User: The target is a bacterial sigma-70 family RNA polymerase sigma factor.

Target sequence: MTSTVTISDRDLVERARTGDQDAFRDLVVRYQRLVFSCALTVTRNSADAADVTQEAFIRFHRNAAQFDLNRPLKPYLVTIAMNCARNVLRKRSRTTAMELPSEPSLAHIPDTRPTPEREMARGERRGAIRSLINSLPQRLREVCSLFYLGERSCAEIAGILEMNESAVKVALHRARKKLVESGIREWRTV

Starting minibinder: NDDEDYAYLYIFLQTLKEVLDEIENGGGSGDDDDEDYFPLDDEEVEEIKKIAQFAQKEYIEAQ

A model of the two together, with the target as the first chain:
Amino acid sequence: MTSTVTISDRDLVERARTGDQDAFRDLVVRYQRLVFSCALTVTRNSADAADVTQEAFIRFHRNAAQFDLNRPLKPYLVTIAMNCARNVLRKRSRTTAMELPSEPSLAHIPDTRPTPEREMARGERRGAIRSLINSLPQRLREVCSLFYLGERSCAEIAGILEMNESAVKVALHRARKKLVESGIREWRTV
Amino acid sequence: NDDEDYAYLYIFLQTLKEVLDEIENGGGSGDDDDEDYFPLDDEEVEEIKKIAQFAQKEYIEAQ
């Protein structure tokens, strides 16, 4: 009898909640790239994303006994990561507000993209895509991360981000429009 | 740095695929009344397809 190749998320969580450290480690190995990616999209900072990743798995581990095994794990982990990432950004906003505000940037205007004057080599085109995503307003990056990486519905995203569902749909539409328009512009500057 | 670009490539690719799908099904969602979003000319549509092909190739290689 050939053994199964992949242990299910459910089996790993059941073992981890009873103290099996190898099962918990296997969950981290399985999902750390996804959790880091969600955090990076939101925070736009690799060091912050690493901190969020560690905190997200600490929170998951702490609450594993309460996780509903009938729910998919991937969306749950992305949601924890989103909440951790939002806390990091919220703390930075409060610190900035306590300093004399010299707010040069208006958060609602994405304008930090590199100048697209150069011929787009493969590495430069990947960097342009990264810059396009990073140029989205924070709310749009949050919605995109939950929707595409976390596979959450608009209704679920609305609850997570404390928005109405119609506002989530508008945010997705706006993000798509911005990415299409900016993507075409970047490709044309060759 | 494939691990850092993974999410950017995936989000960008899925966004473009959804826009292309809406263009192909443009009559299927009459309630999406944002006409500014969907008169893309044929050249723009072809550019989006090429961009999506690039993003898909890079996403696969970053796997």

Every effect on binding here is computed from a predicted structure, and neither structures nor outcomes are measured.

Are the binder mutations Y6V, T15N, L16R and E58I predicted to disrupt association with the target?

Reply: Yes, severely, and the starting design remains the current lead. In its first helix, Y6 lies against target R33, T15 against R176 and L179, and L16 against V180. In its second, E58 forms salt bridges with target R122 and R126. The variant has no reliable pose, but losing that acid and putting a charge beside V180 are plausible causes.

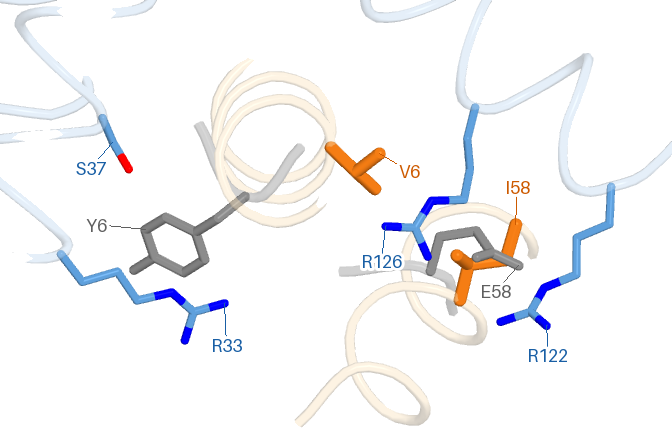
E58I and Y6V, overlaid on the earlier pose near R33, R122 and R126, with old side chains gray, new ones orange and target residues blue. Throughout, dashed lines are the polar contacts of just the one model drawn; a bond that most other predictions lack is treated as absent in the text.

User: Up, down or flat: predicted binding after Y6D, Y8L, D34T and E44W?

Reply: Far down, again without a dependable pose. Binder Y8 normally rests against target L40, R130, I133 and N134, hydrogen bonding to N134, which leucine's side chain cannot do. The contacts of Y6 with target R33 and E44 with target I184 are also at stake, while loop residue D34 has no steady partner. The blame cannot be divided.

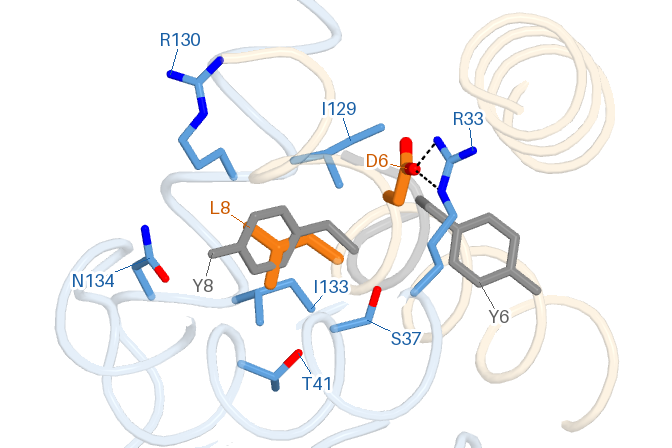
Y8L and Y6D near target R33, R130, I133 and N134.

User: How does predicted affinity change with E4D, Q14K, E18D and I51M?

Reply: It rises, and this variant becomes the current lead. In the second helix, I51 packs on target W187, while the longer methionine also reaches G183 and I184, which may help. K14 keeps the contact with target Y148, and D18 preserves the hydrogen bond to Y148 and salt bridge to R176. The gain comes despite D4 letting go of target L40 and S46.

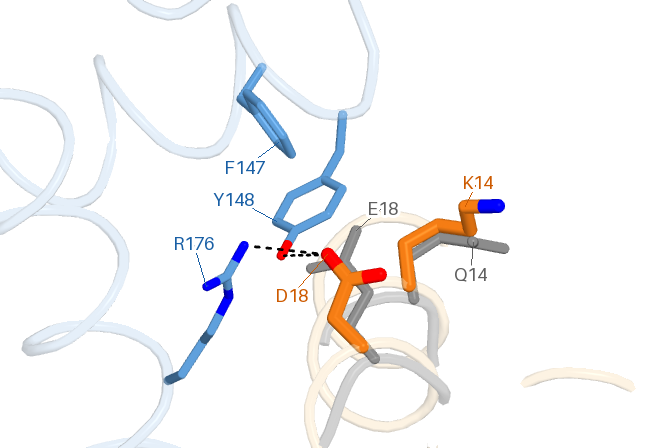
E18D and Q14K near target Y148 and R176.

User: Do D4Q, L16D, E43N and Y59S disrupt the modelled association?

Reply: Yes, drastically, leaving no trustworthy pose. In the current lead, D4, L16 and E43 only graze target F36, V180 and R188 respectively, and Y59 has no steady partner, so contacts explain little. Both charged replacements for L16 accompany a lost pose, hinting that this leucine supports the binder's own fold.

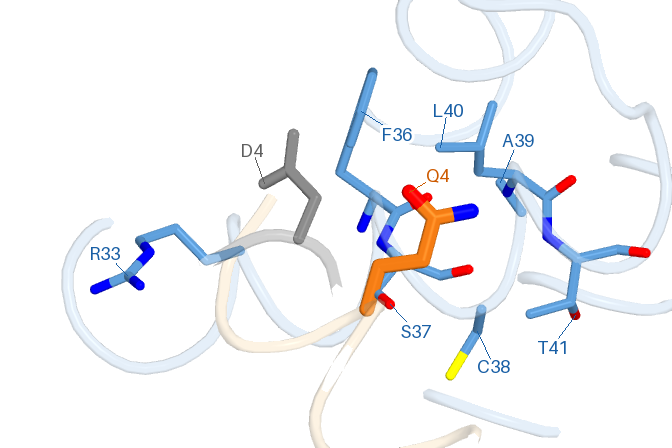
D4Q overlaid on the earlier pose near target F36, S37 and L40.

User: Is predicted binding up, down or flat with Y6F, A55S, E58N and E61R?

Reply: Down. Neutral N58 still touches target R126 but gives up the salt bridges to R122 and R126, and R61 loses the one to R122. Removing acids from this arginine-rich patch probably accounts for the drop. F6 adds target L34 to its contacts, and S55, like the alanine, only brushes I129.

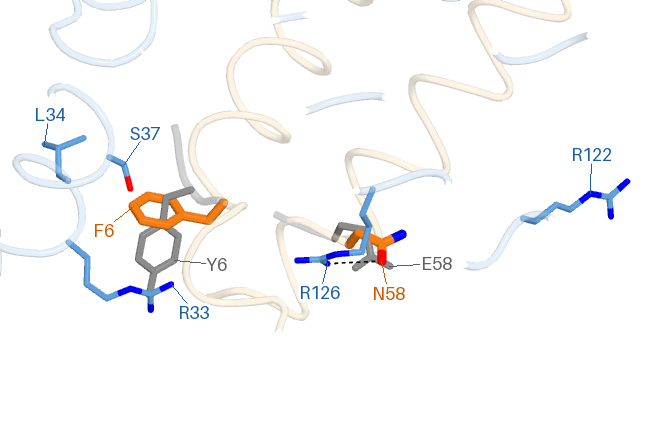
Y6F and E58N near target R33, L34, R122 and R126.

User: Describe the change in predicted affinity from Y8F, D18S, E58Y and A62M.

Reply: It falls sharply. F8 keeps most of the tyrosine's packing but lacks the hydroxyl that bonds to target N134. S18 loses the hydrogen bond to target Y148 and the salt bridge to R176, and Y58 cannot pair with the charges of R122 and R126. M62 still just grazes target R33. These polar losses likely add up.

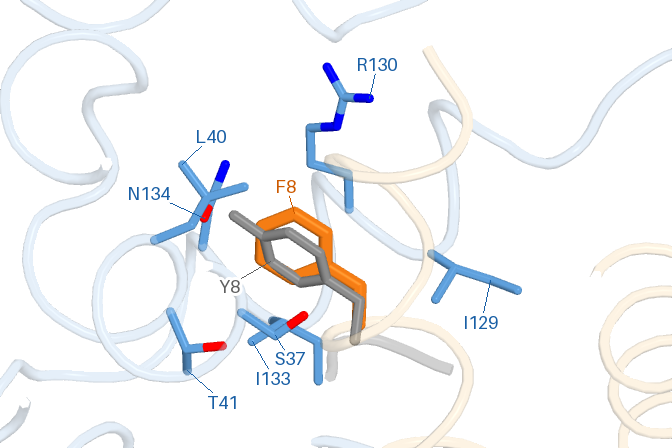
Y8F near target L40, R130, I133 and N134.

User: Would D5L, L9E, F12I and E44S be expected to disrupt association?

Reply: Yes, predicted association weakens. L5 forfeits the aspartate's salt bridges to target R126 and R130, although E9 gains one to R126. The shorter S44 largely withdraws from target I184. I12 adds target I133 and L179 to the phenylalanine's I129 and L132, so a wider set of contacts does not guarantee a better design.

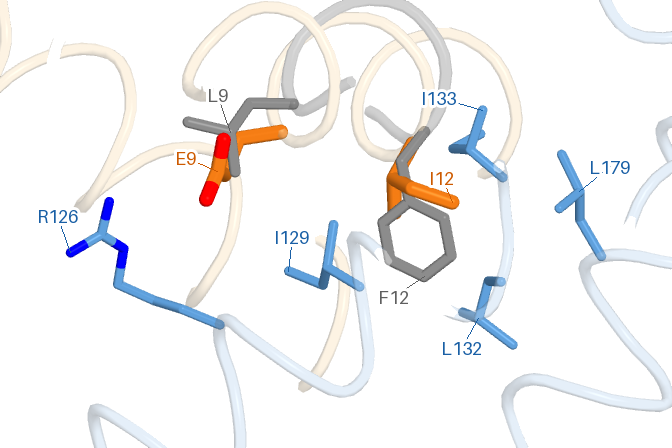
F12I and L9E near target R126, I129, L132 and L179.

User: Up, down or flat for predicted binding with Y10L, I11L, T15I and A62L?

Reply: Up, making this the current lead. L11 keeps target I133, Y148 and L149 and adds T41 and C144. I15 adds target C144 and Y148 to the threonine's R176 and L179. Filling this largely hydrophobic groove more fully is a likely benefit, though no mutation is isolated. L10 shifts from target Y148 to L149, L62's backbone hydrogen bonds to R33, and binder D4 now bonds to target S46.

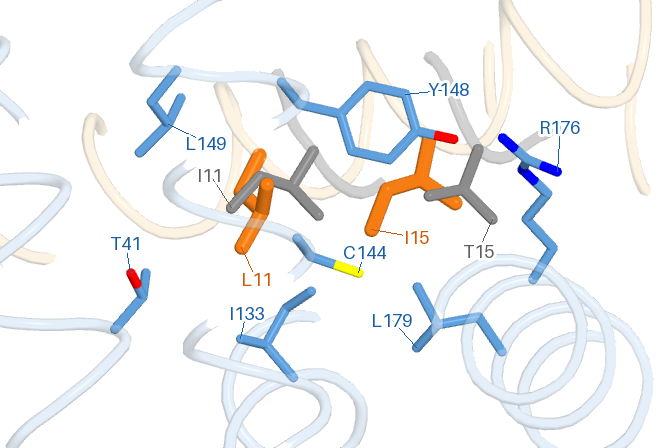
I11L and T15I near target T41, C144, Y148 and L179.

User: What happens to predicted affinity with Y6F, I48V, K50Q and E61A?

Reply: It holds about steady, so the current lead stays. F6 packs on target R33 as tyrosine does. The smaller V48 keeps target I184 but loses V180, Q50 drops a faint touch on W187, and A61 loses the salt bridge to R122. That bridge looks dispensable, although a new one between binder E47 and target R188 may compensate.

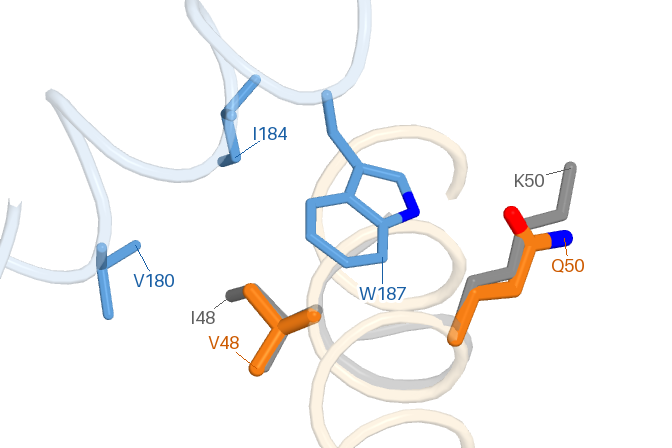
I48V and K50Q near target V180, I184 and W187.

User: Do D2N, D34T, E35Q and Y37V disrupt the predicted association?

Reply: No, it is essentially unaffected, and the current lead is kept. N2 skims target R33 as the aspartate does. In the binder's loop, position 34 stays free, Q35 picks up a light touch on target H173 and V37 loses one. Such peripheral positions seem to contribute little.

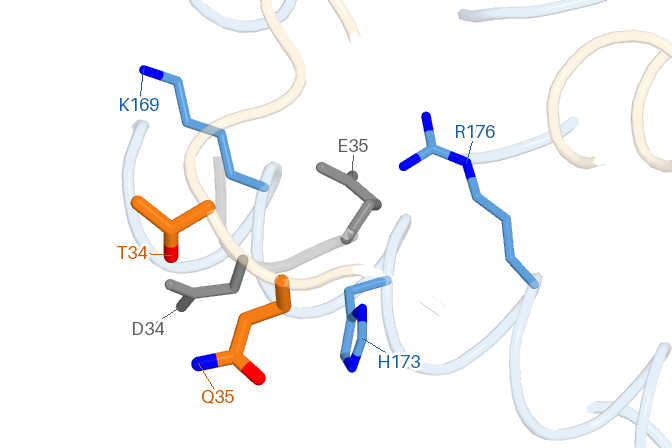
E35Q and D34T near target K169, H173 and R176.

User: Does predicted binding go up, down or stay flat after A7P, L11I, F12N and E61G?

Reply: Down. I11 loses the leucine's contact with target Y148. N12 hydrogen bonds to the backbone of target I129 and I133, but loses L179 and puts a polar group in a greasy site. P7 adds target F36, yet proline may distort the first helix, consistent with binder D4 leaving target L40 and S46. G61 drops the R122 salt bridge.

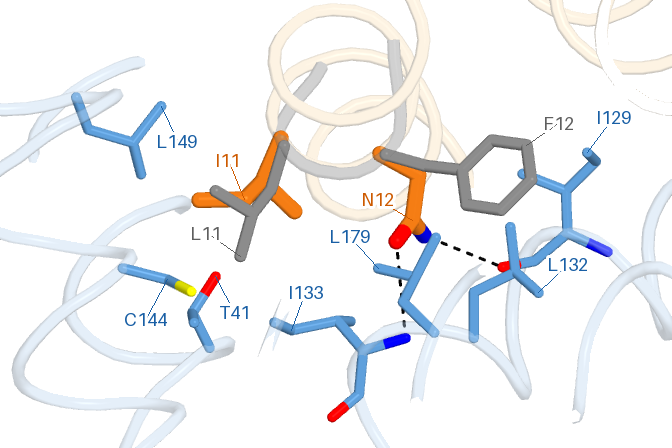
L11I and F12N near target I129, I133, L149 and L179.

User: Describe the predicted affinity after Y6E, I48Y, E58Y and E61D.

Reply: It falls steeply. E6 gains a salt bridge to target R33, but Y58 loses those to R122 and R126, and D61 no longer reaches R122. Y48 touches target V180 and I184 as isoleucine does, though its bulk may fit poorly. Losing the acid at 58 again coincides with a decline, so it is a leading suspect.

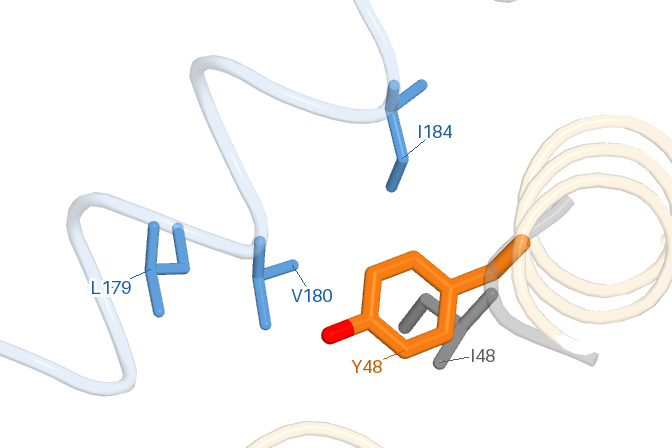
I48Y near target L179, V180 and I184.

User: Are D34W, E35D, K50E and F54L predicted to disrupt association?

Reply: Yes, it weakens. Binder F54 spreads its ring across target R122, R125, R126, I129 and W187, whereas leucine retains only R125. Nearby, binder E58 loses its bridge to R122, suggesting that the ring organizes this patch. W34 gains target H173 without rescuing the variant, and neither D35 nor E50 has a steady partner.

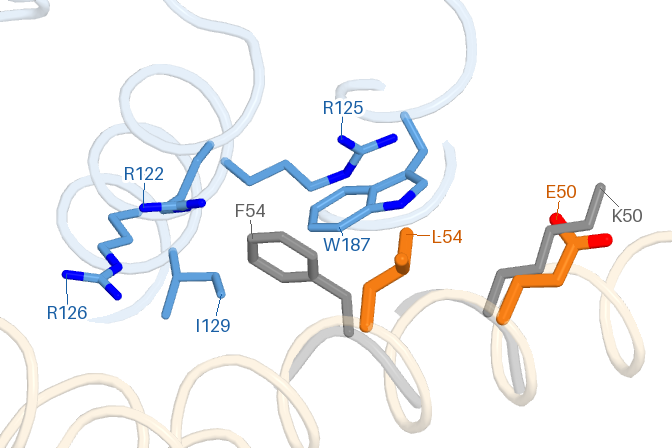
F54L and K50E near target R122, R125, R126, I129 and W187.

User: Up, down or flat: expected binding with D4E, Y6F, S29A and Q56E?

Reply: Flat, leaving the current lead in place. E4 preserves the aspartate's packing on target L40, hydrogen bond to S46 and salt bridge to R130, and adds F36, so either acid seems to serve. F6 stays on target R33, and binder positions 29 and 56 make no lasting contact before or after.

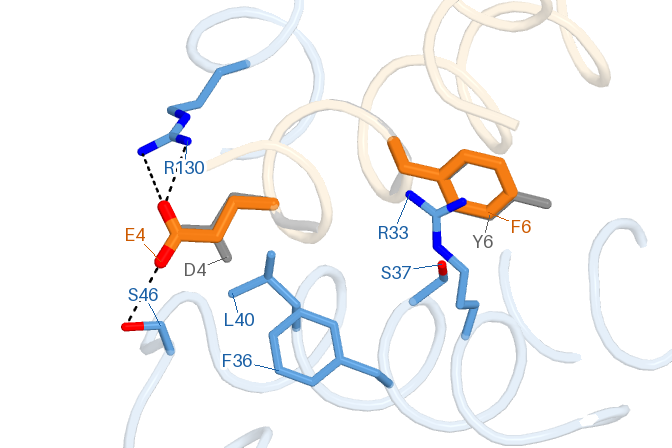
D4E and Y6F near target R33, F36, L40, S46 and R130.

User: How does predicted affinity respond to D4E, D5E, Y6F and K14L?

Reply: It barely moves, and the current lead stands. E4 and F6 again maintain their predecessors' contacts. E5 loses the salt bridge to target R126 with no evident net cost. L14 packs on target Y148 as lysine does, suggesting that this contact needs no charge.

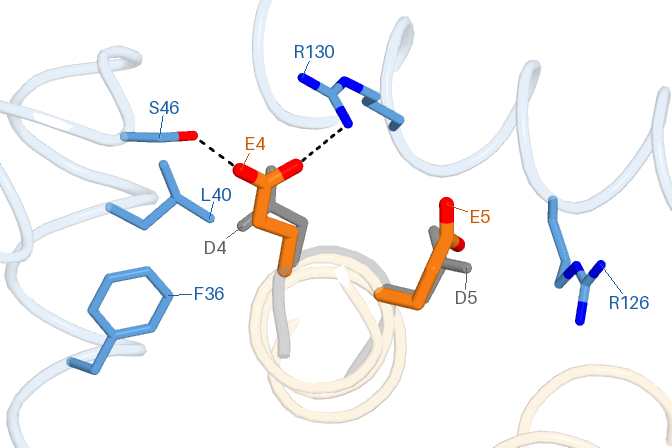
D4E and D5E near target L40, S46, R126 and R130.

User: Do D2E, A7L, Y8W and F38D disrupt association in the predictions?

Reply: Yes, badly. W8 keeps target R130 and I133 but loses L40, T41 and the hydrogen bond to N134. L7 also loses target L40, and binder D4 leaves L40 and S46, as if the larger side chains push the helix away. In the loop, D38 abandons the phenylalanine's packing on target R176, K177 and V180. E2 loses only a glancing touch on R33.

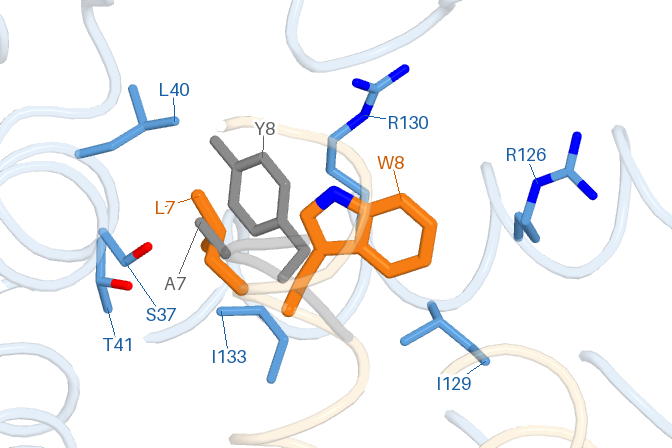
Y8W and A7L near target S37, L40, T41, R130 and I133.

User: Which design comes out best, and what does this target want from a binder?

Reply: The best carries E4D, Y10L, I11L, Q14K, T15I, E18D, I51M and A62L. It has a confidently modelled interface and is predicted to bind far better than the start.

Final sequence: NDDDDYAYLLLFLKILKDVLDEIENGGGSGDDDDEDYFPLDDEEVEEIKKMAQFAQKEYIELQ

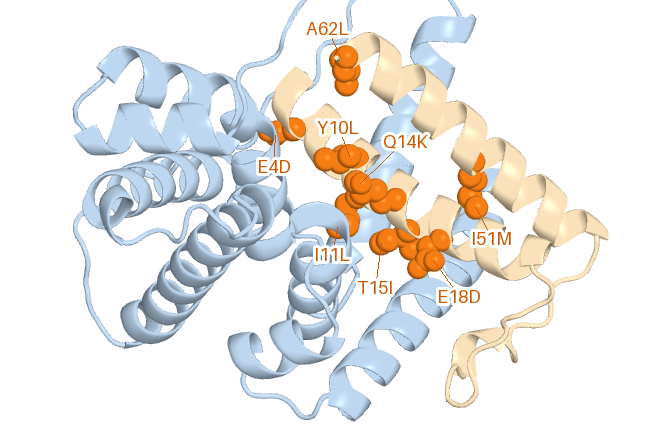
The final complex, with the target pale blue, the binder pale orange and side chains that differ from the start as orange spheres.

The predictions favor a hydrophobic face on the first helix, with binder L11, F12 and I15 filling the groove formed by target I129, I133, C144, Y148 and L179. Beside it they favor a small residue at 7 and tyrosine at 8, whose hydroxyl reaches target N134. Binder F38, I48 and M51 extend the nonpolar cover from target V180 to W187, and the ring of F54 lies across the patch around R126.

Around that core they favor acids facing target arginines: binder position 4 near R130, 18 near R176 and especially 58 between R122 and R126. Positions 2, 29, 34, 35 and 56 look tolerant, as does phenylalanine at 6.

Since mutations always come in groups, the cautions are inferences: avoid replacing Y8, F12, F54 or E58, placing a charge at 16, or putting proline or bulk at 7.